# Minibinder against a Kordiimonas PAS domain: design notes

The target is a PAS domain-containing protein from Kordiimonas; PAS domains are common sensing modules in signalling proteins. The binder is a 71-residue minibinder. Everything said here about structure and binding is a reasonable estimate from a structure prediction model, and none of it has been measured.

Target sequence: MSSFPRDISAKIQHSLAEFSVSDVNSGNRDLLGPEASWLYDYAYRNVPTGGVPMRADLEPNDMKHLLPDVMILEPEIENGSLADIKIRLAGSRMTSFYGPVSGASLRSLNNATVVDRGFKCVAAVLTSGQPVLGHSVKMSADLPYFQVTLLFIPLVDENGKIDQIFAHFSAAPERD

Starting design: SEIYNVNVEITITNHSEEDAKLRLRVSFVGAGQTKELDFDLAAGESKTFLIIFLTPARYVDSLVVIELEDR

Predicted starting complex, target first:
Amino acid sequence: MSSFPRDISAKIQHSLAEFSVSDVNSGNRDLLGPEASWLYDYAYRNVPTGGVPMRADLEPNDMKHLLPDVMILEPEIENGSLADIKIRLAGSRMTSFYGPVSGASLRSLNNATVVDRGFKCVAAVLTSGQPVLGHSVKMSADLPYFQVTLLFIPLVDENGKIDQIFAHFSAAPERD
Amino acid sequence: SEIYNVNVEITITNHSEEDAKLRLRVSFVGAGQTKELDFDLAAGESKTFLIIFLTPARYVDSLVVIELEDR
Repeated sequence: MSSFPRDISAKIQHSLAEFSVSDVNSGNRDLLGPEASWLYDYAYRNVPTGGVPMRADLEPNDMKHLLPDVMILEPEIENGSLADIKIRLAGSRMTSFYGPVSGASLRSLNNATVVDRGFKCVAAVLTSGQPVLGHSVKMSADLPYFQVTLLFIPLVDENGKIDQIFAHFSAAPERD
Repeated sequence: SEIYNVNVEITITNHSEEDAKLRLRVSFVGAGQTKELDFDLAAGESKTFLIIFLTPARYVDSLVVIELEDR
């Protein structure tokens, strides 16, 4: 039984998921590893409540140890819908996994799961204008558990339009 | 040995004539996990939130308890 302060109702459902996508909020922020958590705070350090950071506010020299695990993504919109995602920049760990993907479409990664998850997260960012996390666990009876956390931060141009997304990727063993 | 994402989707509706500033606390009781979320909810407004818990298979059916309070 739950308590409510007023004429307020709640509907609750829970389900299992292999991959979860949500706006970053205080209830799920703990899923970010220390690097992603730092990046979130850094990106929003000069941004008024409700605002969105600009690409120009992100200084590479402040983020050197994060750069291997990032991508800068450019959504391509056709007829009001997300049609494709261009990879503008990819960090060295990303290129080690996927090859030299800078300048290519996200669809070129030849990994349908990665492509699908990327599209879901970018679409969520464009819909809400809020930073988004994606989270998955790898499950195996014979292998250690790994968690994969994605952080997608919208970036605006000088006109206030979201035209890029700063993405960070981390994987960590699951904690007992 | 299997670990799962448990998505807890919570839709909260303010049926009153007054705007509310609220704190939601969500507990996944068998797994001993609790998470909090602060939000505003205007008169008549509904909002939906997703809270994500990680749990071994034995706890996937654990009781979910929520608390709401004014903040």

## The starting design and how it sits

The binder lies along the N-terminal part of the target, mostly against the stretch from Ile8 to Ser22. Its first strand does much of the work. Asn5, Asn7, Glu9, Thr11 and Thr13 pair backbone to backbone with the target's Ala17, Ser15, Gln13, Lys11 and Ser9, so the two strands run in opposite directions. The side chain of Asn5 also hydrogen-bonds to the target's Ser20 and His135.

Two other regions flank this strand. On one side, binder residues Lys35, Leu37, Leu50, Ile52 and Leu54 meet the target around Ser20 to Leu31, and Lys35 forms a salt bridge with the target's Asp30. On the other, Val64, Ile66 and Leu68 of the last strand lie against target residues such as Phe4, Pro5, Ile12 and His14. The binder's first residues reach the target's Tyr145.

Each step below makes one swap in the working design, which is the best version so far. A swap is carried forward only if it is predicted to improve binding.

## Isoleucine 12 to phenylalanine

Predicted affinity falls with this swap, and the working design stays as it is. Ile12 sits in the first strand and makes only light contact with the target's Ile8, Ser9 and Ala10. With phenylalanine the model no longer settles on a trustworthy placement, so the new contacts can't be read. One likely reason is size: a bulky aromatic ring may not fit where a smaller side chain only grazes the target.

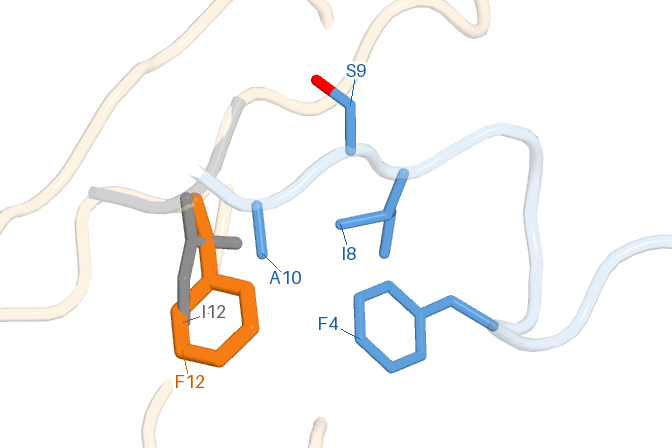
Close-up of isoleucine 12 to phenylalanine, with the old side chain in gray, the new one in orange and the target's Phe4, Ile8, Ser9 and Ala10 in blue. Here and below, any dashes link polar atoms that lie close in one sampled model; a bond that most other predictions lack is treated as absent in the text.

## Tyrosine 4 to tryptophan

The variant is predicted to bind more tightly, and tryptophan 4 is carried forward. Residue 4 is near the start of the first strand, where tyrosine packs against the target's Leu16. Tryptophan keeps that contact, and the neighbouring Asn5 now also packs against the target's Val137. A backbone hydrogen bond from binder Ser1 to the target's Tyr145 is lost. The larger aromatic surface of tryptophan probably suits this greasy spot.

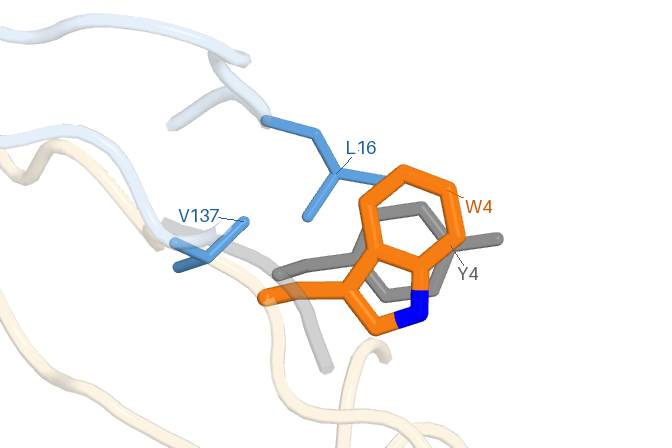
Close-up of tyrosine 4 to tryptophan, with the target's Leu16 and Val137.

## Leucine 37 to tyrosine

Predicted binding is strongly reduced, so leucine stays. Leu37 is in the third strand and packs against the target's Asn25, close to where the neighbouring Glu36 meets Ser26 and Gly27. The tyrosine variant has no reliable predicted placement, which leaves its contacts unknown. Tyrosine is larger and carries a polar hydroxyl, and either feature could be what this position fails to accommodate.

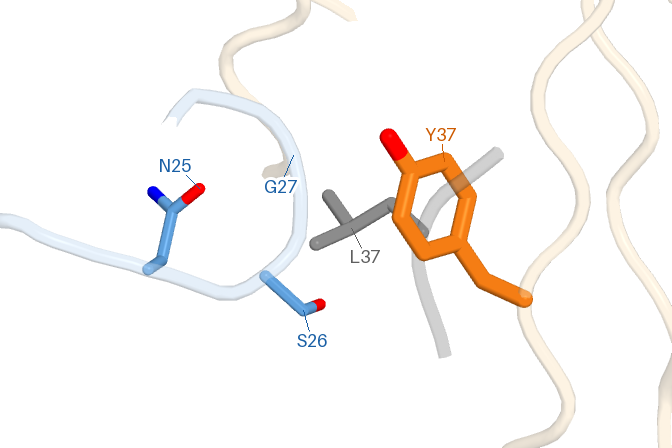
Close-up of leucine 37 to tyrosine, with the target's Asn25, Ser26 and Gly27.

## Alanine 20 to aspartate

This swap is predicted to impair binding severely, and it is not kept. Ala20, in the second strand, only brushes the target's Ile8. The model is unsure how the aspartate variant sits, so there is no new contact to compare. A negative charge next to a greasy isoleucine is unfavourable chemistry, which may be part of the reason, though so light a contact doesn't by itself account for so large a drop.

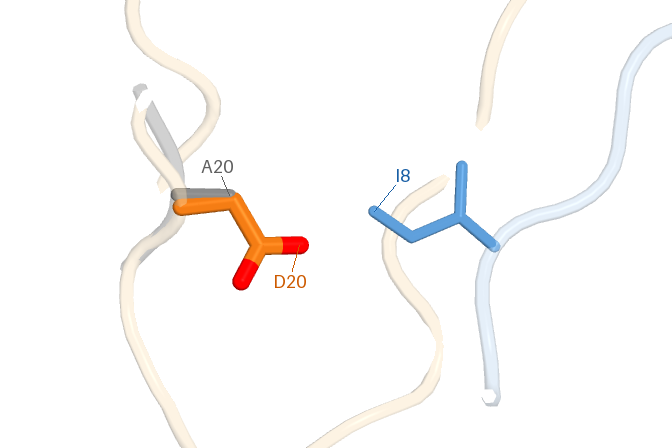
Close-up of alanine 20 to aspartate, with the variant laid onto the earlier design's pose and the target's Ile8 shown.

## Isoleucine 52 to serine

Predicted affinity drops sharply, and isoleucine remains in the working design. Ile52 lies in the fourth strand, where its side chain packs against the target's Ser20, Asn28 and Leu31 while its backbone hydrogen-bonds to Asn28. With serine, the model finds no dependable arrangement of the complex. Serine is small and polar, so it probably can't replace the greasy packing that isoleucine provides, notably against Leu31.

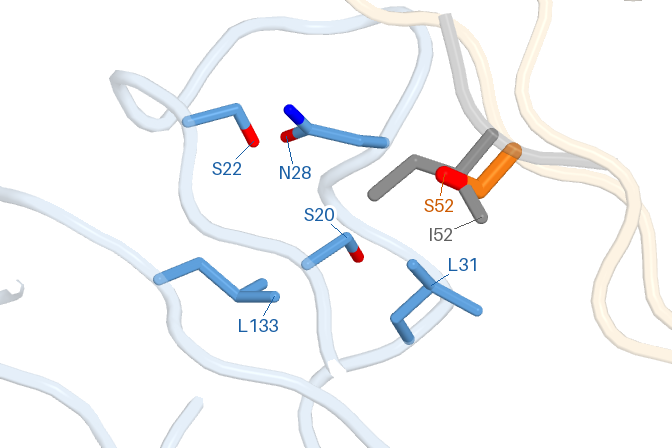
Close-up of isoleucine 52 to serine, with the target's Ser20, Ser22, Asn28, Leu31 and Leu133.

## Serine 1 to asparagine

Predicted binding is essentially unchanged, and the working design keeps its serine. Ser1 is in the loose N-terminal stretch and has just a fleeting contact with the target's Glu174. Asparagine makes no lasting contact at all. Both side chains are small, polar and uncharged, and with so little interaction at stake, a flat result is what one would expect.

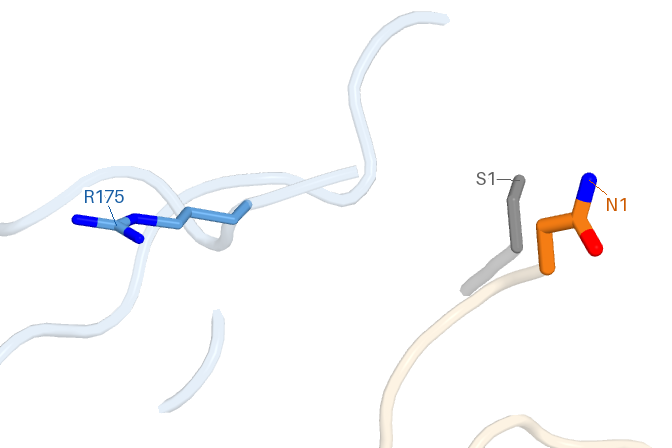
Close-up of serine 1 to asparagine, with the target's Arg175.

## Leucine 68 to asparagine

Here predicted affinity rises, and asparagine 68 joins tryptophan 4 in the working design. Residue 68 is near the end of the last strand. Before the swap, its steady contact is a backbone pairing with the target's Ser3; afterwards, asparagine only lightly touches Pro5.

The changes elsewhere are mixed. Binder Asn14 now packs against Ile8, Ser62 hydrogen-bonds to His14 and Leu63 packs against Met1, while Val60 loses Leu16 and Val64 loses His14. The local contacts don't explain the gain. A polar side chain may simply suit this edge of the interface better than a greasy one.

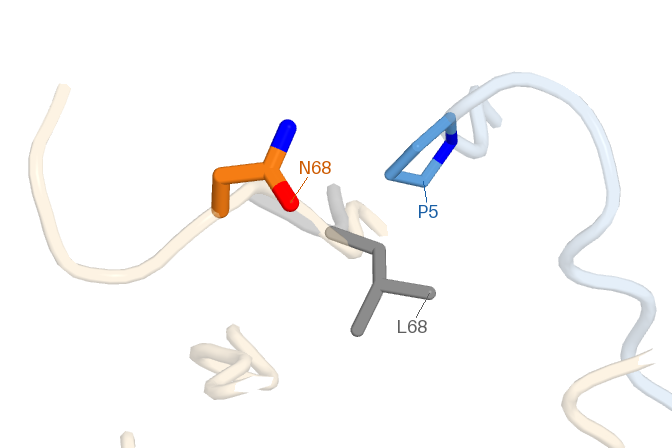
Close-up of leucine 68 to asparagine, with the old binder laid onto the new pose and the target's Pro5 shown.

## Isoleucine 10 to methionine

The model expects tighter binding from this variant, and methionine 10 is carried forward. Residue 10 sits in the middle of the first strand and packs against the target's Ile12 both before and after the swap. Methionine is also greasy, but longer and more flexible, which may let it settle better against that isoleucine. Farther away, the backbone of binder Leu50 gains a hydrogen bond to the target's Asn25.

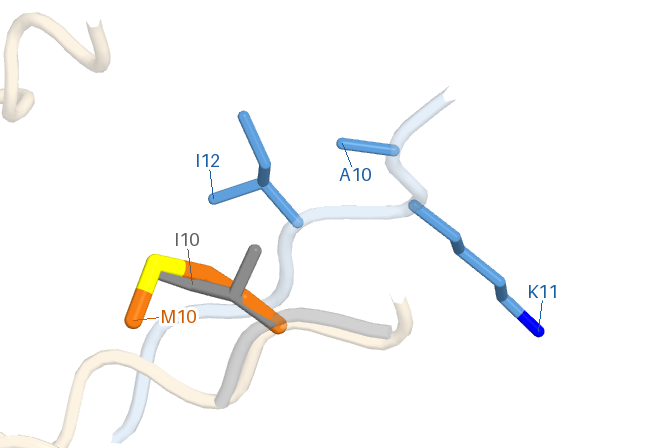
Close-up of isoleucine 10 to methionine, with the target's Ala10, Lys11 and Ile12.

## Valine 8 to tyrosine

Predicted binding is much reduced, and valine stays. Val8, in the first strand, packs against the target's His14. Tyrosine keeps that contact and adds Ile12, yet other parts of the interface shift. Asn5 loses its packing on Val137, Asn7 a hydrogen bond to Ser15 and Ser62 its hydrogen bond to His14, while Val64 and Val65 pick up contacts with Met1 and Ser3. Tyrosine's extra bulk is the likeliest cause: it touches more locally but may disturb its surroundings.

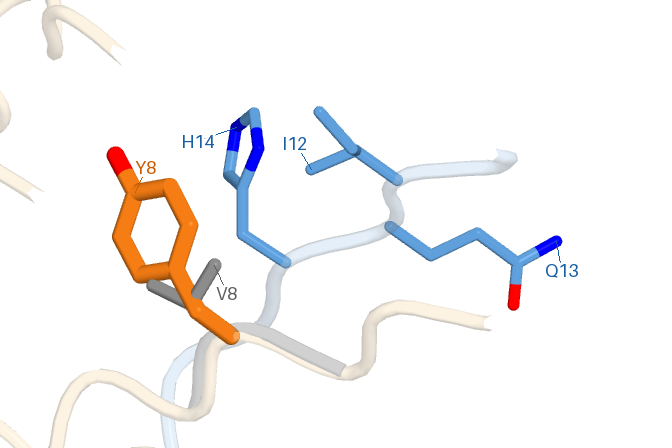
Close-up of valine 8 to tyrosine, with the target's Ile12, Gln13 and His14.

## Glutamate 2 to arginine

Predicted affinity falls steeply, so the glutamate is retained. Glu2 is in the N-terminal loop and has no lasting contact with the target in the working design. Arginine grazes Tyr145, and the adjacent Ile3 now packs on that same residue, but Asn5 loses its packing against Ala17, Ser20 and Val137. The swap turns a negative charge into a positive one, which may matter here, although the contacts don't show how.

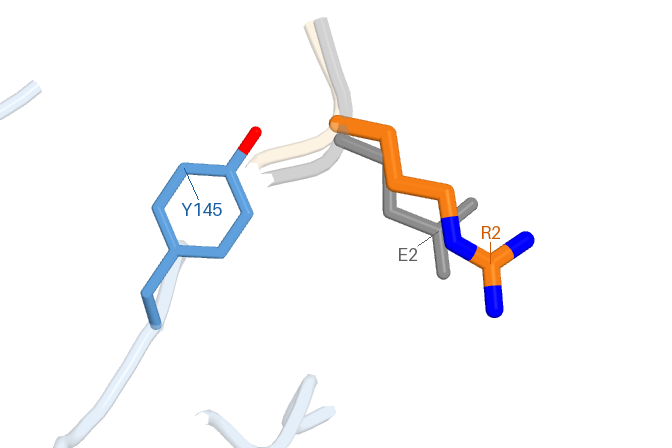
Close-up of glutamate 2 to arginine, with the target's Tyr145.

## Glutamate 36 to asparagine

Predicted binding stays about level, and the working design is left alone. Glu36 is in the third strand and meets the target through its backbone, which hydrogen-bonds to Ser26. Asparagine keeps this bond and adds a backbone pairing with Gly27, while Asn5 loses its packing on Ser20. Because the contact at position 36 doesn't depend on the side chain, losing the negative charge probably costs little.

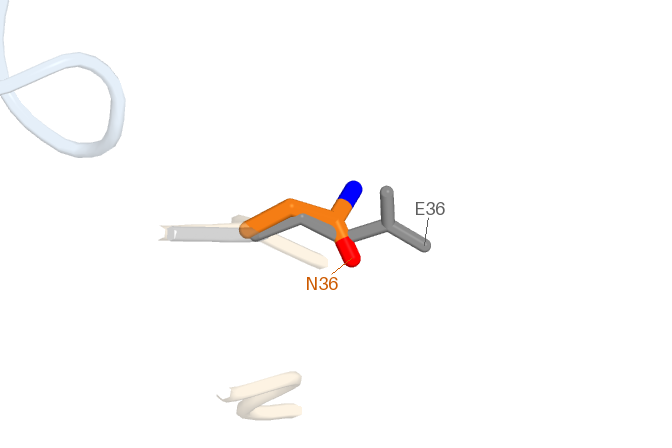
Close-up of glutamate 36 to asparagine; no target residue is close enough to be drawn.

## Lysine 35 to methionine

This variant is predicted to bind far more weakly, and lysine stays. Lys35, in the third strand, forms a salt bridge with the target's Asp30, hydrogen-bonds to the backbone of Gly27 and packs against that glycine. No believable placement emerges for the methionine variant. Methionine is also a long side chain but has no charge, so it can't form the salt bridge, and that is the likely reason for the loss.

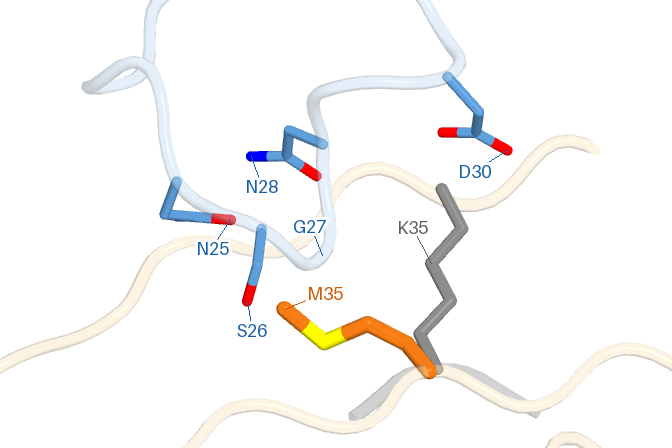
Close-up of lysine 35 to methionine, with the variant laid onto the earlier design's pose and the target's Asn25, Ser26, Gly27, Asn28 and Asp30 shown.

## Serine 16 to glycine

The swap leaves predicted affinity roughly where it was, and serine is kept. Ser16 is in the loop after the first strand and packs against the target's Asp7. Glycine, with no side chain to offer, only skims that residue. Elsewhere, Ser62 gains packing on His14 and Asn5 loses packing on Ala17. The serine side chain apparently contributes little here.

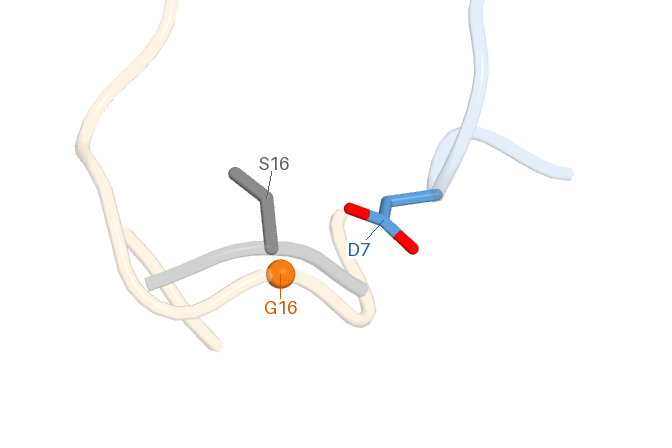
Close-up of serine 16 to glycine, with the target's Asp7.

## Serine 62 to threonine

Predicted binding is reduced, and the working design doesn't change. Ser62 is in the loop before the last strand, and both its backbone and its side chain hydrogen-bond to the target's His14. Threonine keeps the side-chain bond and packs against the histidine, but the backbone bond disappears, and Asn5 loses its packing on Ala17. Threonine's additional bulk may be enough to upset this close fit.

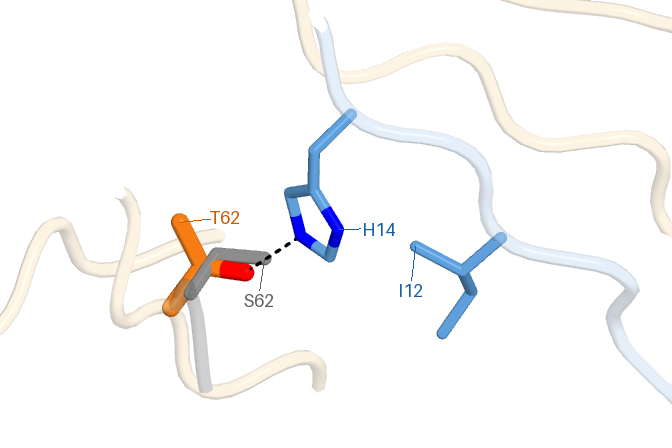
Close-up of serine 62 to threonine, with the target's Ile12 and His14.

## Tryptophan 4 to tyrosine

Putting tyrosine back at position 4 is predicted to weaken binding greatly, so tryptophan stays. In the working design, Trp4 packs against the target's Leu16, Ala17 and Glu18; tyrosine keeps only Leu16. Asn5 also loses Val137, Asn7 a hydrogen bond to Ser15 and the Leu50 backbone its bond to Asn25, while Ser62 gains packing on His14. As in the earlier swap at this position, the larger aromatic side chain comes out ahead, probably because it covers more of the target.

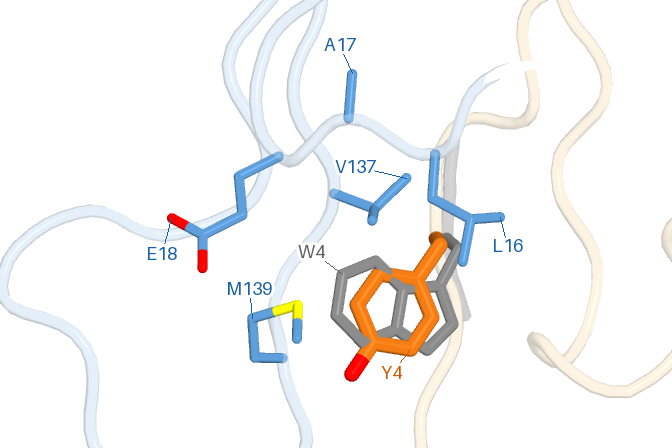
Close-up of tryptophan 4 to tyrosine, with the target's Leu16, Ala17, Glu18, Val137 and Met139.

## Asparagine 5 to aspartate

Predicted affinity collapses, and asparagine remains. Asn5 is among the best-connected residues in the binder: it pairs with the backbone of Ala17, packs against Ala17, Ser20 and Val137, and uses its side chain to hydrogen-bond with Ser20 and His135. The aspartate variant has no clear predicted placement. The two side chains are nearly the same size, so the likely culprit is the negative charge that replaces a neutral amide.

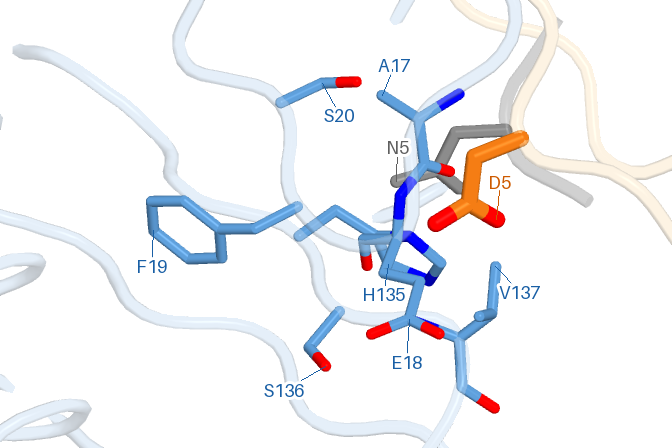
Close-up of asparagine 5 to aspartate, with the variant laid onto the earlier design's pose and the target's Ala17, Glu18, Phe19, Ser20, His135, Ser136 and Val137 shown.

## Lysine 35 to glycine

Binding is again predicted to be far weaker, and lysine holds its place. This swap removes the whole side chain that reaches Asp30 and Gly27, and the model can't place the variant with confidence. Glycine and methionine differ greatly in size but both lack the positive charge, which fits the idea that the salt bridge to Asp30 matters most here.

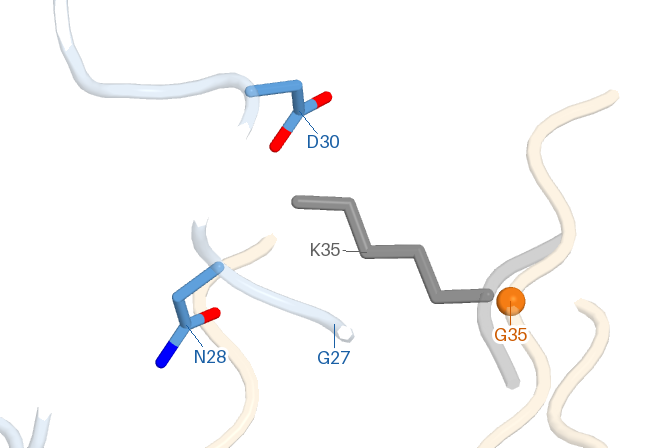
Close-up of lysine 35 to glycine, with the variant laid onto the earlier design's pose and the target's Gly27, Asn28 and Asp30 shown.

## The final design

The best design overall carries three swaps: tyrosine 4 to tryptophan, leucine 68 to asparagine and isoleucine 10 to methionine. It is predicted to bind far more tightly than the starting design, and the model is confident in how it sits.

Final design: SEIWNVNVEMTITNHSEEDAKLRLRVSFVGAGQTKELDFDLAAGESKTFLIIFLTPARYVDSLVVIENEDR

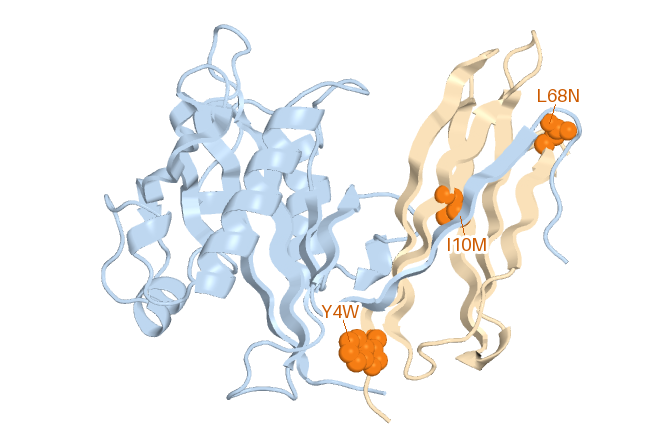
The whole final complex, with the target in pale blue, the binder in pale orange and the side chains that differ from the start as orange spheres.

## What this target wants from a binder

The predictions favor a binder strand that pairs with the target from Ser9 to Ala17 and carries well-chosen side chains. At position 4, a large aromatic is preferred over Leu16, with tryptophan ahead of tyrosine in both directions tested. Position 5 wants a neutral asparagine facing Ser20 and His135, not a negative charge. Position 10 favors flexible, greasy methionine against Ile12. Positions 8 and 12 do better with valine and isoleucine than with the aromatic rings tried there.

Around the target's Asn25 to Leu31, position 35 calls for a positive charge to meet Asp30; both uncharged replacements fare badly. Position 52 needs a greasy side chain, and position 37 prefers leucine to tyrosine. Near the target's N-terminus, position 62 favors a small serine beside His14, and asparagine does better than leucine at position 68, though the contacts don't show why.

What the predictions advise against is a negative charge at position 20 near Ile8, extra bulk in the snug places along the first strand, and a charge reversal at position 2, where the cause is unclear. Positions 1, 16 and 36 tolerate the single swaps tried, so they look like the freer places to adjust other properties. Each of these preferences rests on only one or two swaps and remains a prediction until binding is measured.